The binder covered a patch on a CopG-family ribbon-helix-helix protein from Metallosphaera, made up of two helical stretches and the loop that follows the first of them. This surface mixed charged and polar side chains with exposed hydrophobic ones.

The target sequence, which may be one domain of the protein: MKVISFKLERNKAEEARKILRGQKTTLSSQIRKYVERVIDQNLPVSAELEGDRLVIITVKVPDELYQKISRFVEEKRVKRSALLRTAVYMFVEENKRAKNDLTPLNTT

The starting nanobody (VHH): QVQLVESGGGLVQPGGRLRLSCAASGFTFDFYPNQWYRQSPGTERELVAAILVIIGVTDYGDSVKGRFTISRDNAKTTVYLEMNSLKPEDTATYYCSAGYGGRSYWGRGTQVTVSS

Here is the predicted structure of the unmutated complex.
Amino acid sequence: MKVISFKLERNKAEEARKILRGQKTTLSSQIRKYVERVIDQNLPVSAELEGDRLVIITVKVPDELYQKISRFVEEKRVKRSALLRTAVYMFVEENKRAKNDLTPLNTT
Amino acid sequence: QVQLVESGGGLVQPGGRLRLSCAASGFTFDFYPNQWYRQSPGTERELVAAILVIIGVTDYGDSVKGRFTISRDNAKTTVYLEMNSLKPEDTATYYCSAGYGGRSYWGRGTQVTVSS
Repeated sequence: MKVISFKLERNKAEEARKILRGQKTTLSSQIRKYVERVIDQNLPVSAELEGDRLVIITVKVPDELYQKISRFVEEKRVKRSALLRTAVYMFVEENKRAKNDLTPLNTT
Repeated sequence: QVQLVESGGGLVQPGGRLRLSCAASGFTFDFYPNQWYRQSPGTERELVAAILVIIGVTDYGDSVKGRFTISRDNAKTTVYLEMNSLKPEDTATYYCSAGYGGRSYWGRGTQVTVSS
């Protein structure tokens, strides 16, 4: 297991924690999931980090995933922190869409 | 049975414009087309544009920034490439692609020729 730390907007961290409240999963688990999706689909990452209030997020990743991350960021010429932040943004946004789609019969 | 079909290519004058479309079938937007590549004879395939649909992030090859725009129609699983201020150097076969599970899926390509 390897440890990665990155800066994130405080309000995004709070949004993520609210989503996780009452769930059987962790922010680190969700970050690993979305990082793998970005890498597997060869997706672009967000370069932007805005705001004047930042927090540090720490995530544990398996050695295999750490090597995938290292190759991806080198090949794409992006910062490792940008990939990790992108994963948080994806988690937050996907859960907003699921919440906004509240009909009990919408079961995709 | 994943299928990607590009369309909208053709012959156009320098300075002209084209809009390419990539129609996808057989998968959801989590696995939909999200990239455009191009290749000229004797060259390597190069990235033109990419989109991370969930958060709307885009990226472009240096030679097309400011001239090309990638976009998506969520309702129809179609990805577009709007190409403006076309140059002879943009002449190539254009491919849309989607990545899933470490694999790349490609369309057949559509030819764009920029010539006077």

Residues are numbered sequentially along each chain, not by an antibody scheme. Every structure described here, and every gain, loss or tie, is a computed estimate rather than a measurement. Each variant was compared with the parent sequence, meaning the best design up to that point.

## Variant 1: V57A

V57A in CDR2 made predicted binding much weaker. The binder's valine had rested against target loop residues P44, V45 and S46, and with alanine the model found no reliable binding arrangement. A lone methyl group was probably too small to cover that stretch.

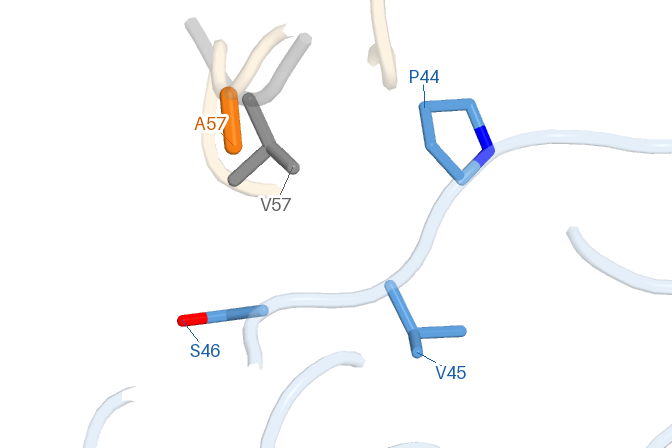
V57A laid onto the parent's pose beside target P44, V45 and S46, with the old side chain gray, the new one orange and target residues blue. Only one of the repeated predictions is pictured each time, with dashes for its possible hydrogen bonds; the discussion ignores those that don't recur across predictions.

## Variant 2: Q35E

With Q35E in CDR1, the nanobody was far less likely to bind, by the model. The glutamine had hydrogen-bonded to the backbone of target Q41 and N42, and to the N42 side chain. Glutamate has a similar shape but is charged and cannot donate hydrogen bonds, which may explain why no convincing complex emerged.

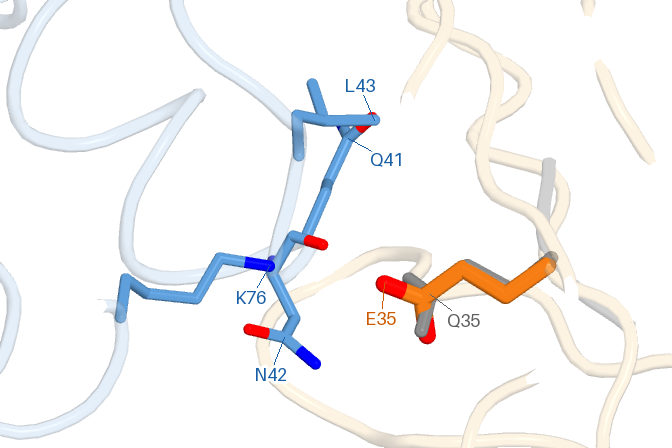
Q35E overlaid on the parent's pose near target Q41, N42 and L43.

## Variant 3: D30N and V57A

Combining D30N in CDR1 with V57A gave much weaker predicted binding and no dependable pose. The binder's D30 had formed a salt bridge with target R37, which neutral asparagine cannot keep. Since V57A had already caused a large drop alone, this said little about position 30.

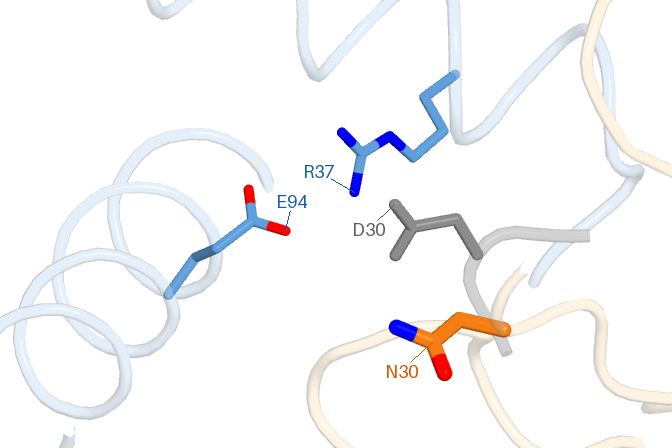
D30N placed on the parent's pose with target R37 and E94.

## Variant 4: T58M

Predicted binding was much weaker after T58M in CDR2. The threonine had only grazed target P44, so the contacts did not explain why the model could no longer place the binder with confidence.

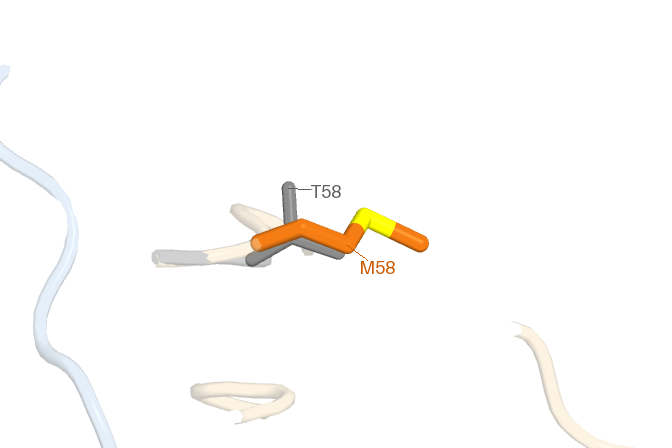
T58M on the parent's pose, with no target residue near enough to draw.

## Variant 5: D30N and G99R

D30N together with G99R in CDR3 left the binder less likely to bind, by the model, and its placement uncertain. The binder's G99 had only brushed target Q41, whereas D30 had paired with R37 and hydrogen-bonded through backbone to Q41, while lying near the like-charged E94. Losing the salt bridge was a plausible cause, but the replacements were not separated.

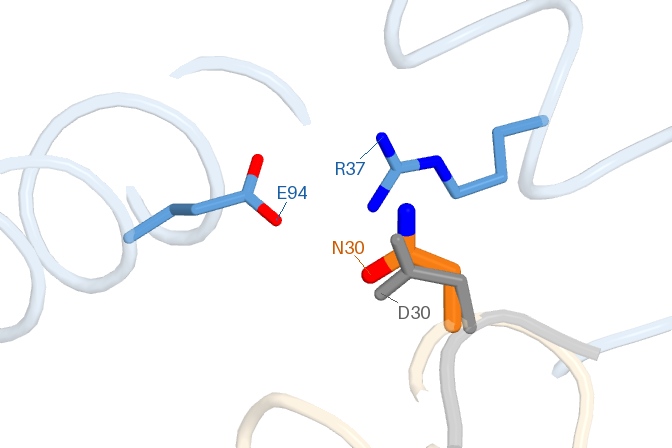
D30N superimposed on the parent's pose next to target R37 and E94.

## Variant 6: F29S

F29S in CDR1 made predicted binding stronger, and this variant became the parent sequence. Neither phenylalanine nor serine touched the target consistently, so any benefit was presumably indirect, perhaps through the shape of the loop.

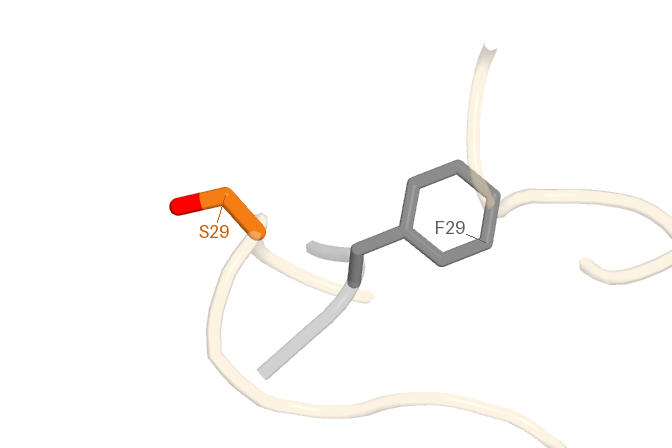
F29S, with the old binder laid onto the new pose and no target residue close enough to show.

## Variant 7: G99R and Y100R

The CDR3 replacements G99R and Y100R made predicted binding much stronger, and both were carried forward. Where glycine had skimmed target D40 and Q41, the binder's R99 packed against Q41. Position 100 stayed peripheral, trading a slight touch on Q41 for one on D40. Binder G101 gained a backbone hydrogen bond to D40, while framework Y37 lost its hydrogen bond to target N42.

Added positive charge may have suited the acidic D40, although neither arginine could be credited alone. The result also pointed toward D30N as the liability in variant 5, with the caveat that the backgrounds differed.

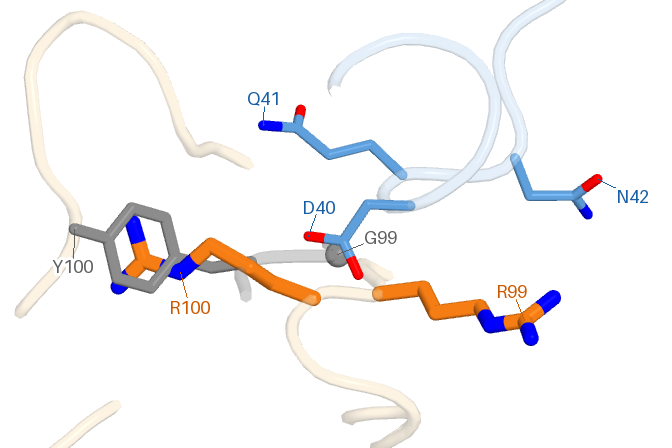
G99R and Y100R beside target D40, Q41 and N42.

## Variant 8: P33G and L52N

With P33G in CDR1 and L52N in CDR2, the design was more likely to bind, by the model, and it became the new parent sequence. The leucine had packed against target L43, P44 and M90, while asparagine kept only P44. Glycine lightly touched Q41 and L43, where proline had made no lasting contact, and binder N34 lost its packing on L43.

The gain in contacts came mainly at the binder's Y32, which now lay against target R37 and M90 and made a backbone hydrogen bond to Q41. A more flexible loop or a smaller neighbor, or both, may have let the ring settle there.

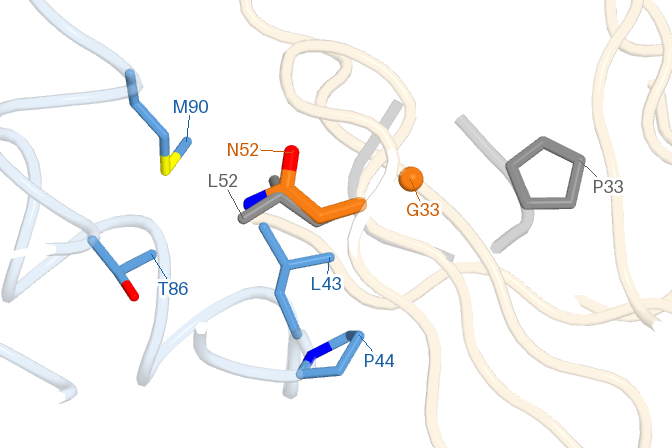
L52N and P33G with target L43, P44, T86 and M90.

## Variant 9: Y32F

Y32F left predicted binding about the same and was not kept. The binder's tyrosine had packed against target Y34, R37, Q41, M90 and E94, with hydrogen bonds to R37 and E94. Phenylalanine lost those bonds and the Y34 contact but kept the remaining packing and the backbone bond to Q41, while binder I54 picked up M90. The ring therefore seemed to matter more than its hydroxyl.

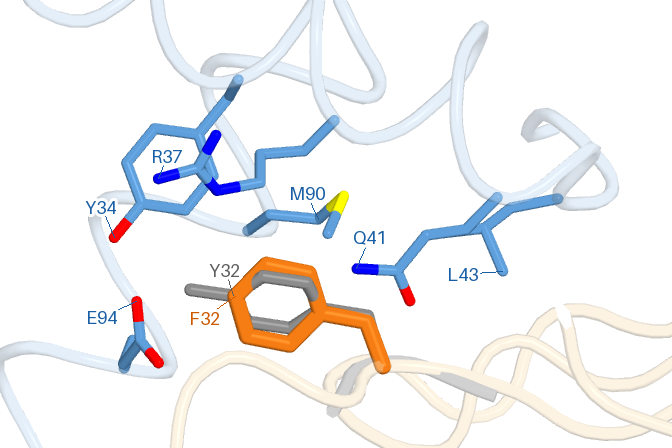
Y32F among target Y34, R37, Q41, L43, M90 and E94.

## Variant 10: S29G and G101N

Predicted binding was essentially unchanged by S29G in CDR1 plus G101N in CDR3, so the parent sequence stayed. Binder position 29 just reached target E94 with either residue. Position 101 kept its hydrogen bond to D40, consistent with a bond made by the backbone rather than the side chain.

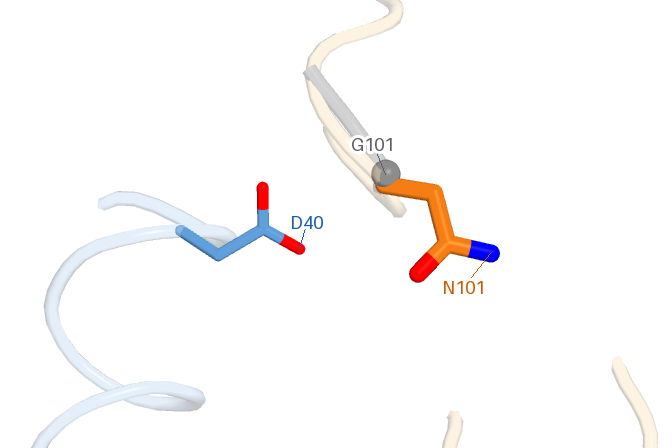
G101N next to target D40.

## Variant 11: N52I

After N52I, the nanobody was far less likely to bind, by the model. The asparagine had packed on target P44, and isoleucine yielded no trustworthy pose. Leucine had been accommodated here earlier, so hydrophobicity alone was an unlikely cause. Isoleucine's branching close to the backbone may have fitted poorly.

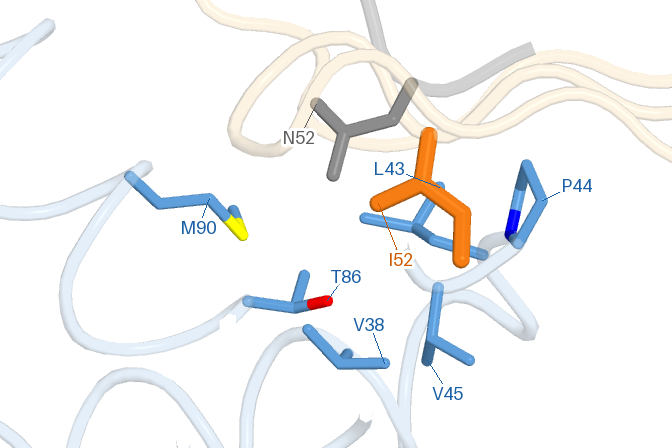
N52I laid onto the parent's pose near target L43, P44, V45 and M90.

## Variant 12: Y32R and N52H

Y32R with N52H gave much weaker predicted binding. The pose shifted, and the binder's R32 kept none of the tyrosine's stable contacts, although H52 packed against target L43, P44 and M90. Binder D30 and Q35 also lost their hydrogen bonds to Q41. Swapping an aromatic ring for a positive charge beside target R37 was a likely problem, but the histidine could have contributed.

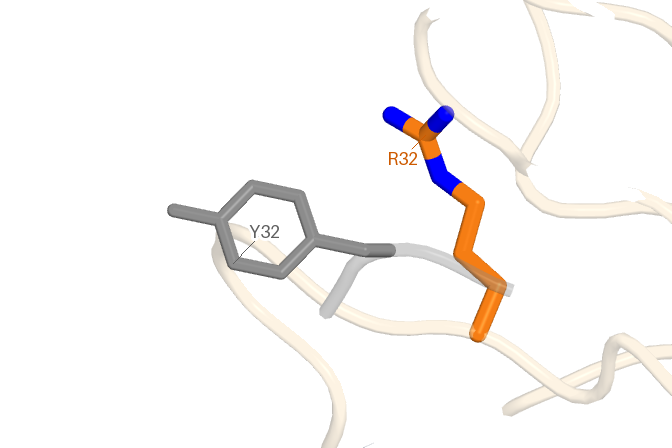
Y32R, with the old binder overlaid on the new pose and no target residue within drawing range.

## Variant 13: T58S and G102A

Predicted binding became much weaker with T58S in CDR2 and G102A in CDR3, and no clear pose remained. Binder T58 had minimal contact with target P44, while G102 had made a backbone hydrogen bond to D40. That bond may have needed a conformation easiest for glycine, but position 58 had also been sensitive in variant 4, so either replacement could have been responsible.

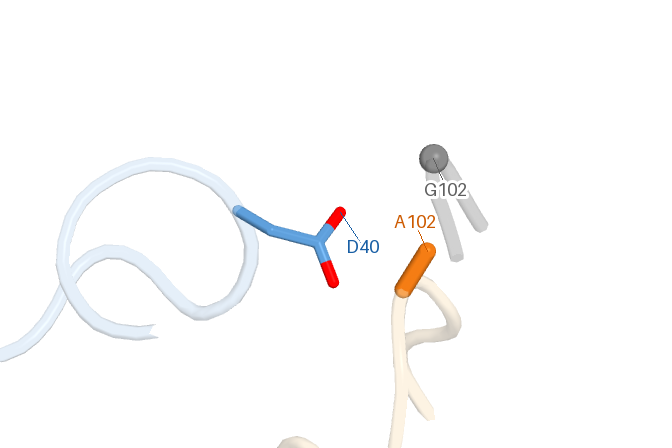
G102A placed on the parent's pose beside target D40.

## Variant 14: G101E

G101E made no real difference to predicted binding and was not adopted. The binder's backbone hydrogen bond to target D40 survived even with an acidic side chain, again suggesting that this position was tolerant.

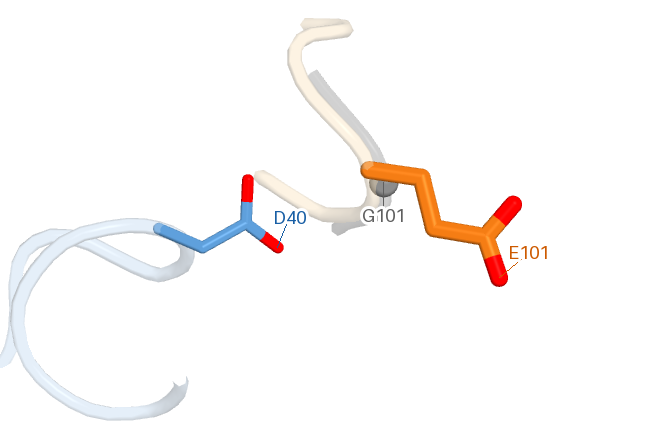
G101E alongside target D40.

## Variant 15: R99K and G102D

The model rated R99K with G102D far less likely to bind. The binder's R99 had packed on target Q41 and hydrogen-bonded to the backbone of D40, whereas lysine made no persistent contact in the shifted pose. Binder D102 left D40, bonding instead to target N11 near the like-charged E15. Repulsion from D40 or loss of arginine's broader hydrogen-bonding group could each have driven the move.

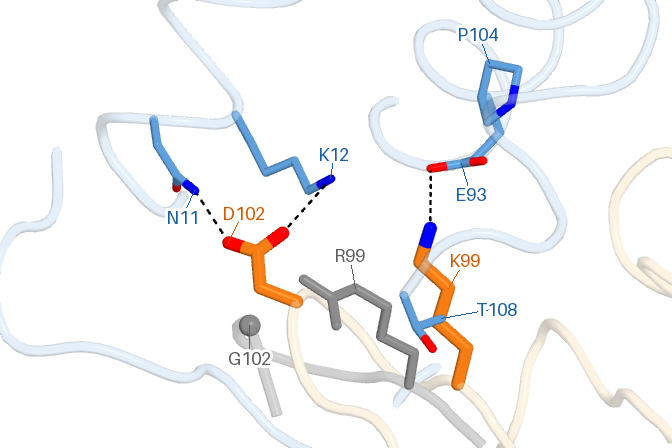
R99K and G102D, with the old binder laid onto the new pose and target N11, K12, E93, P104 and T108 drawn.

## Variant 16: V57R

V57R made predicted binding much weaker, with no credible complex. The binder's valine had still been packed against target P44, V45 and S46. With both alanine and arginine faring badly, this site appeared to prefer a medium-sized nonpolar side chain.

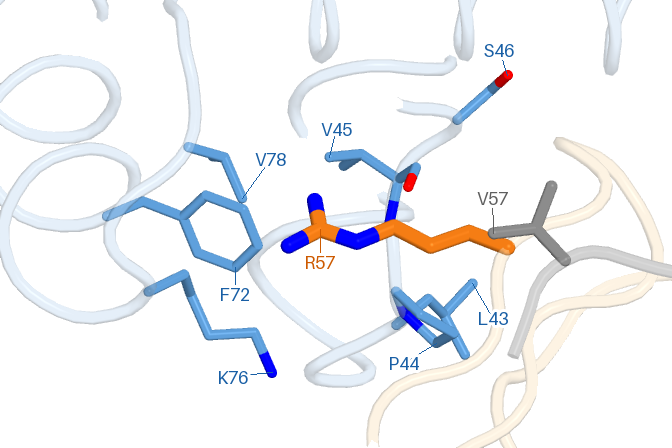
V57R superimposed on the parent's pose, with target residues including P44, V45, S46 and K76.

## Variant 17: R100H

With R100H, predicted binding stayed roughly level, and the parent sequence was retained. Both side chains only grazed target D40 and Q41, and binder N52 gained some packing on L43. This suggested that R99 was the more important arginine from variant 7.

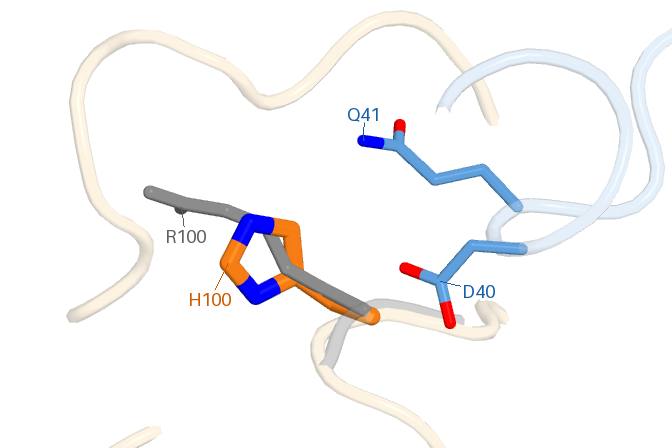
R100H near target D40 and Q41.

## What the predictions favor

The best design overall was variant 8, carrying F29S, P33G, L52N, G99R and Y100R. Its predicted binding was much stronger than the starting nanobody's, and its interface was modelled with confidence.

Its sequence: QVQLVESGGGLVQPGGRLRLSCAASGFTSDFYGNQWYRQSPGTERELVAAINVIIGVTDYGDSVKGRFTISRDNAKTTVYLEMNSLKPEDTATYYCSARRGGRSYWGRGTQVTVSS

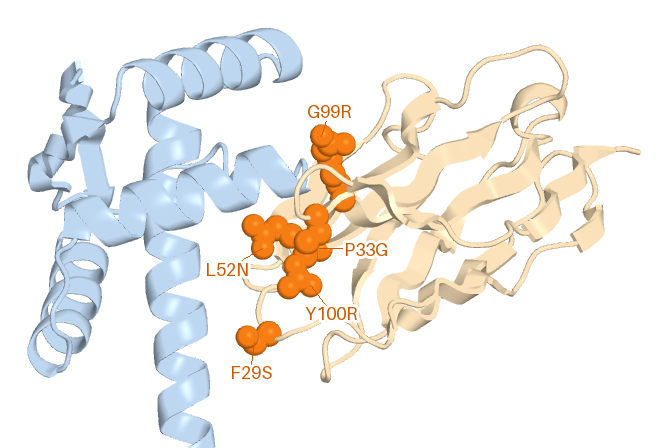
The final complex, with the target pale blue, the binder pale orange and side chains that differ from the start shown as orange spheres.

Around target R37, Q41 and M90, the predictions favored an acidic binder residue at 30, an aromatic ring at 32 and a neutral hydrogen-bond donor at 35. Along the target's P44 to S46 loop they favored valine at 57, with A50 and N52 against P44, while binder I54 and I55 together covered target Y89, M90 and E93. At target D40 and Q41, they favored arginine at 99 and backbone hydrogen bonds from 101 and 102, with glycine the safest choice at 102.

Binder positions 100 and 101 tolerated the alternatives tried, and small residues suited 29. The predictions argued against shrinking or charging V57, making position 35 acidic, placing isoleucine at 52 or putting methionine in place of T58. The case against changing D30, R99 or G102, or putting arginine at 32, was less certain because it came only from paired replacements.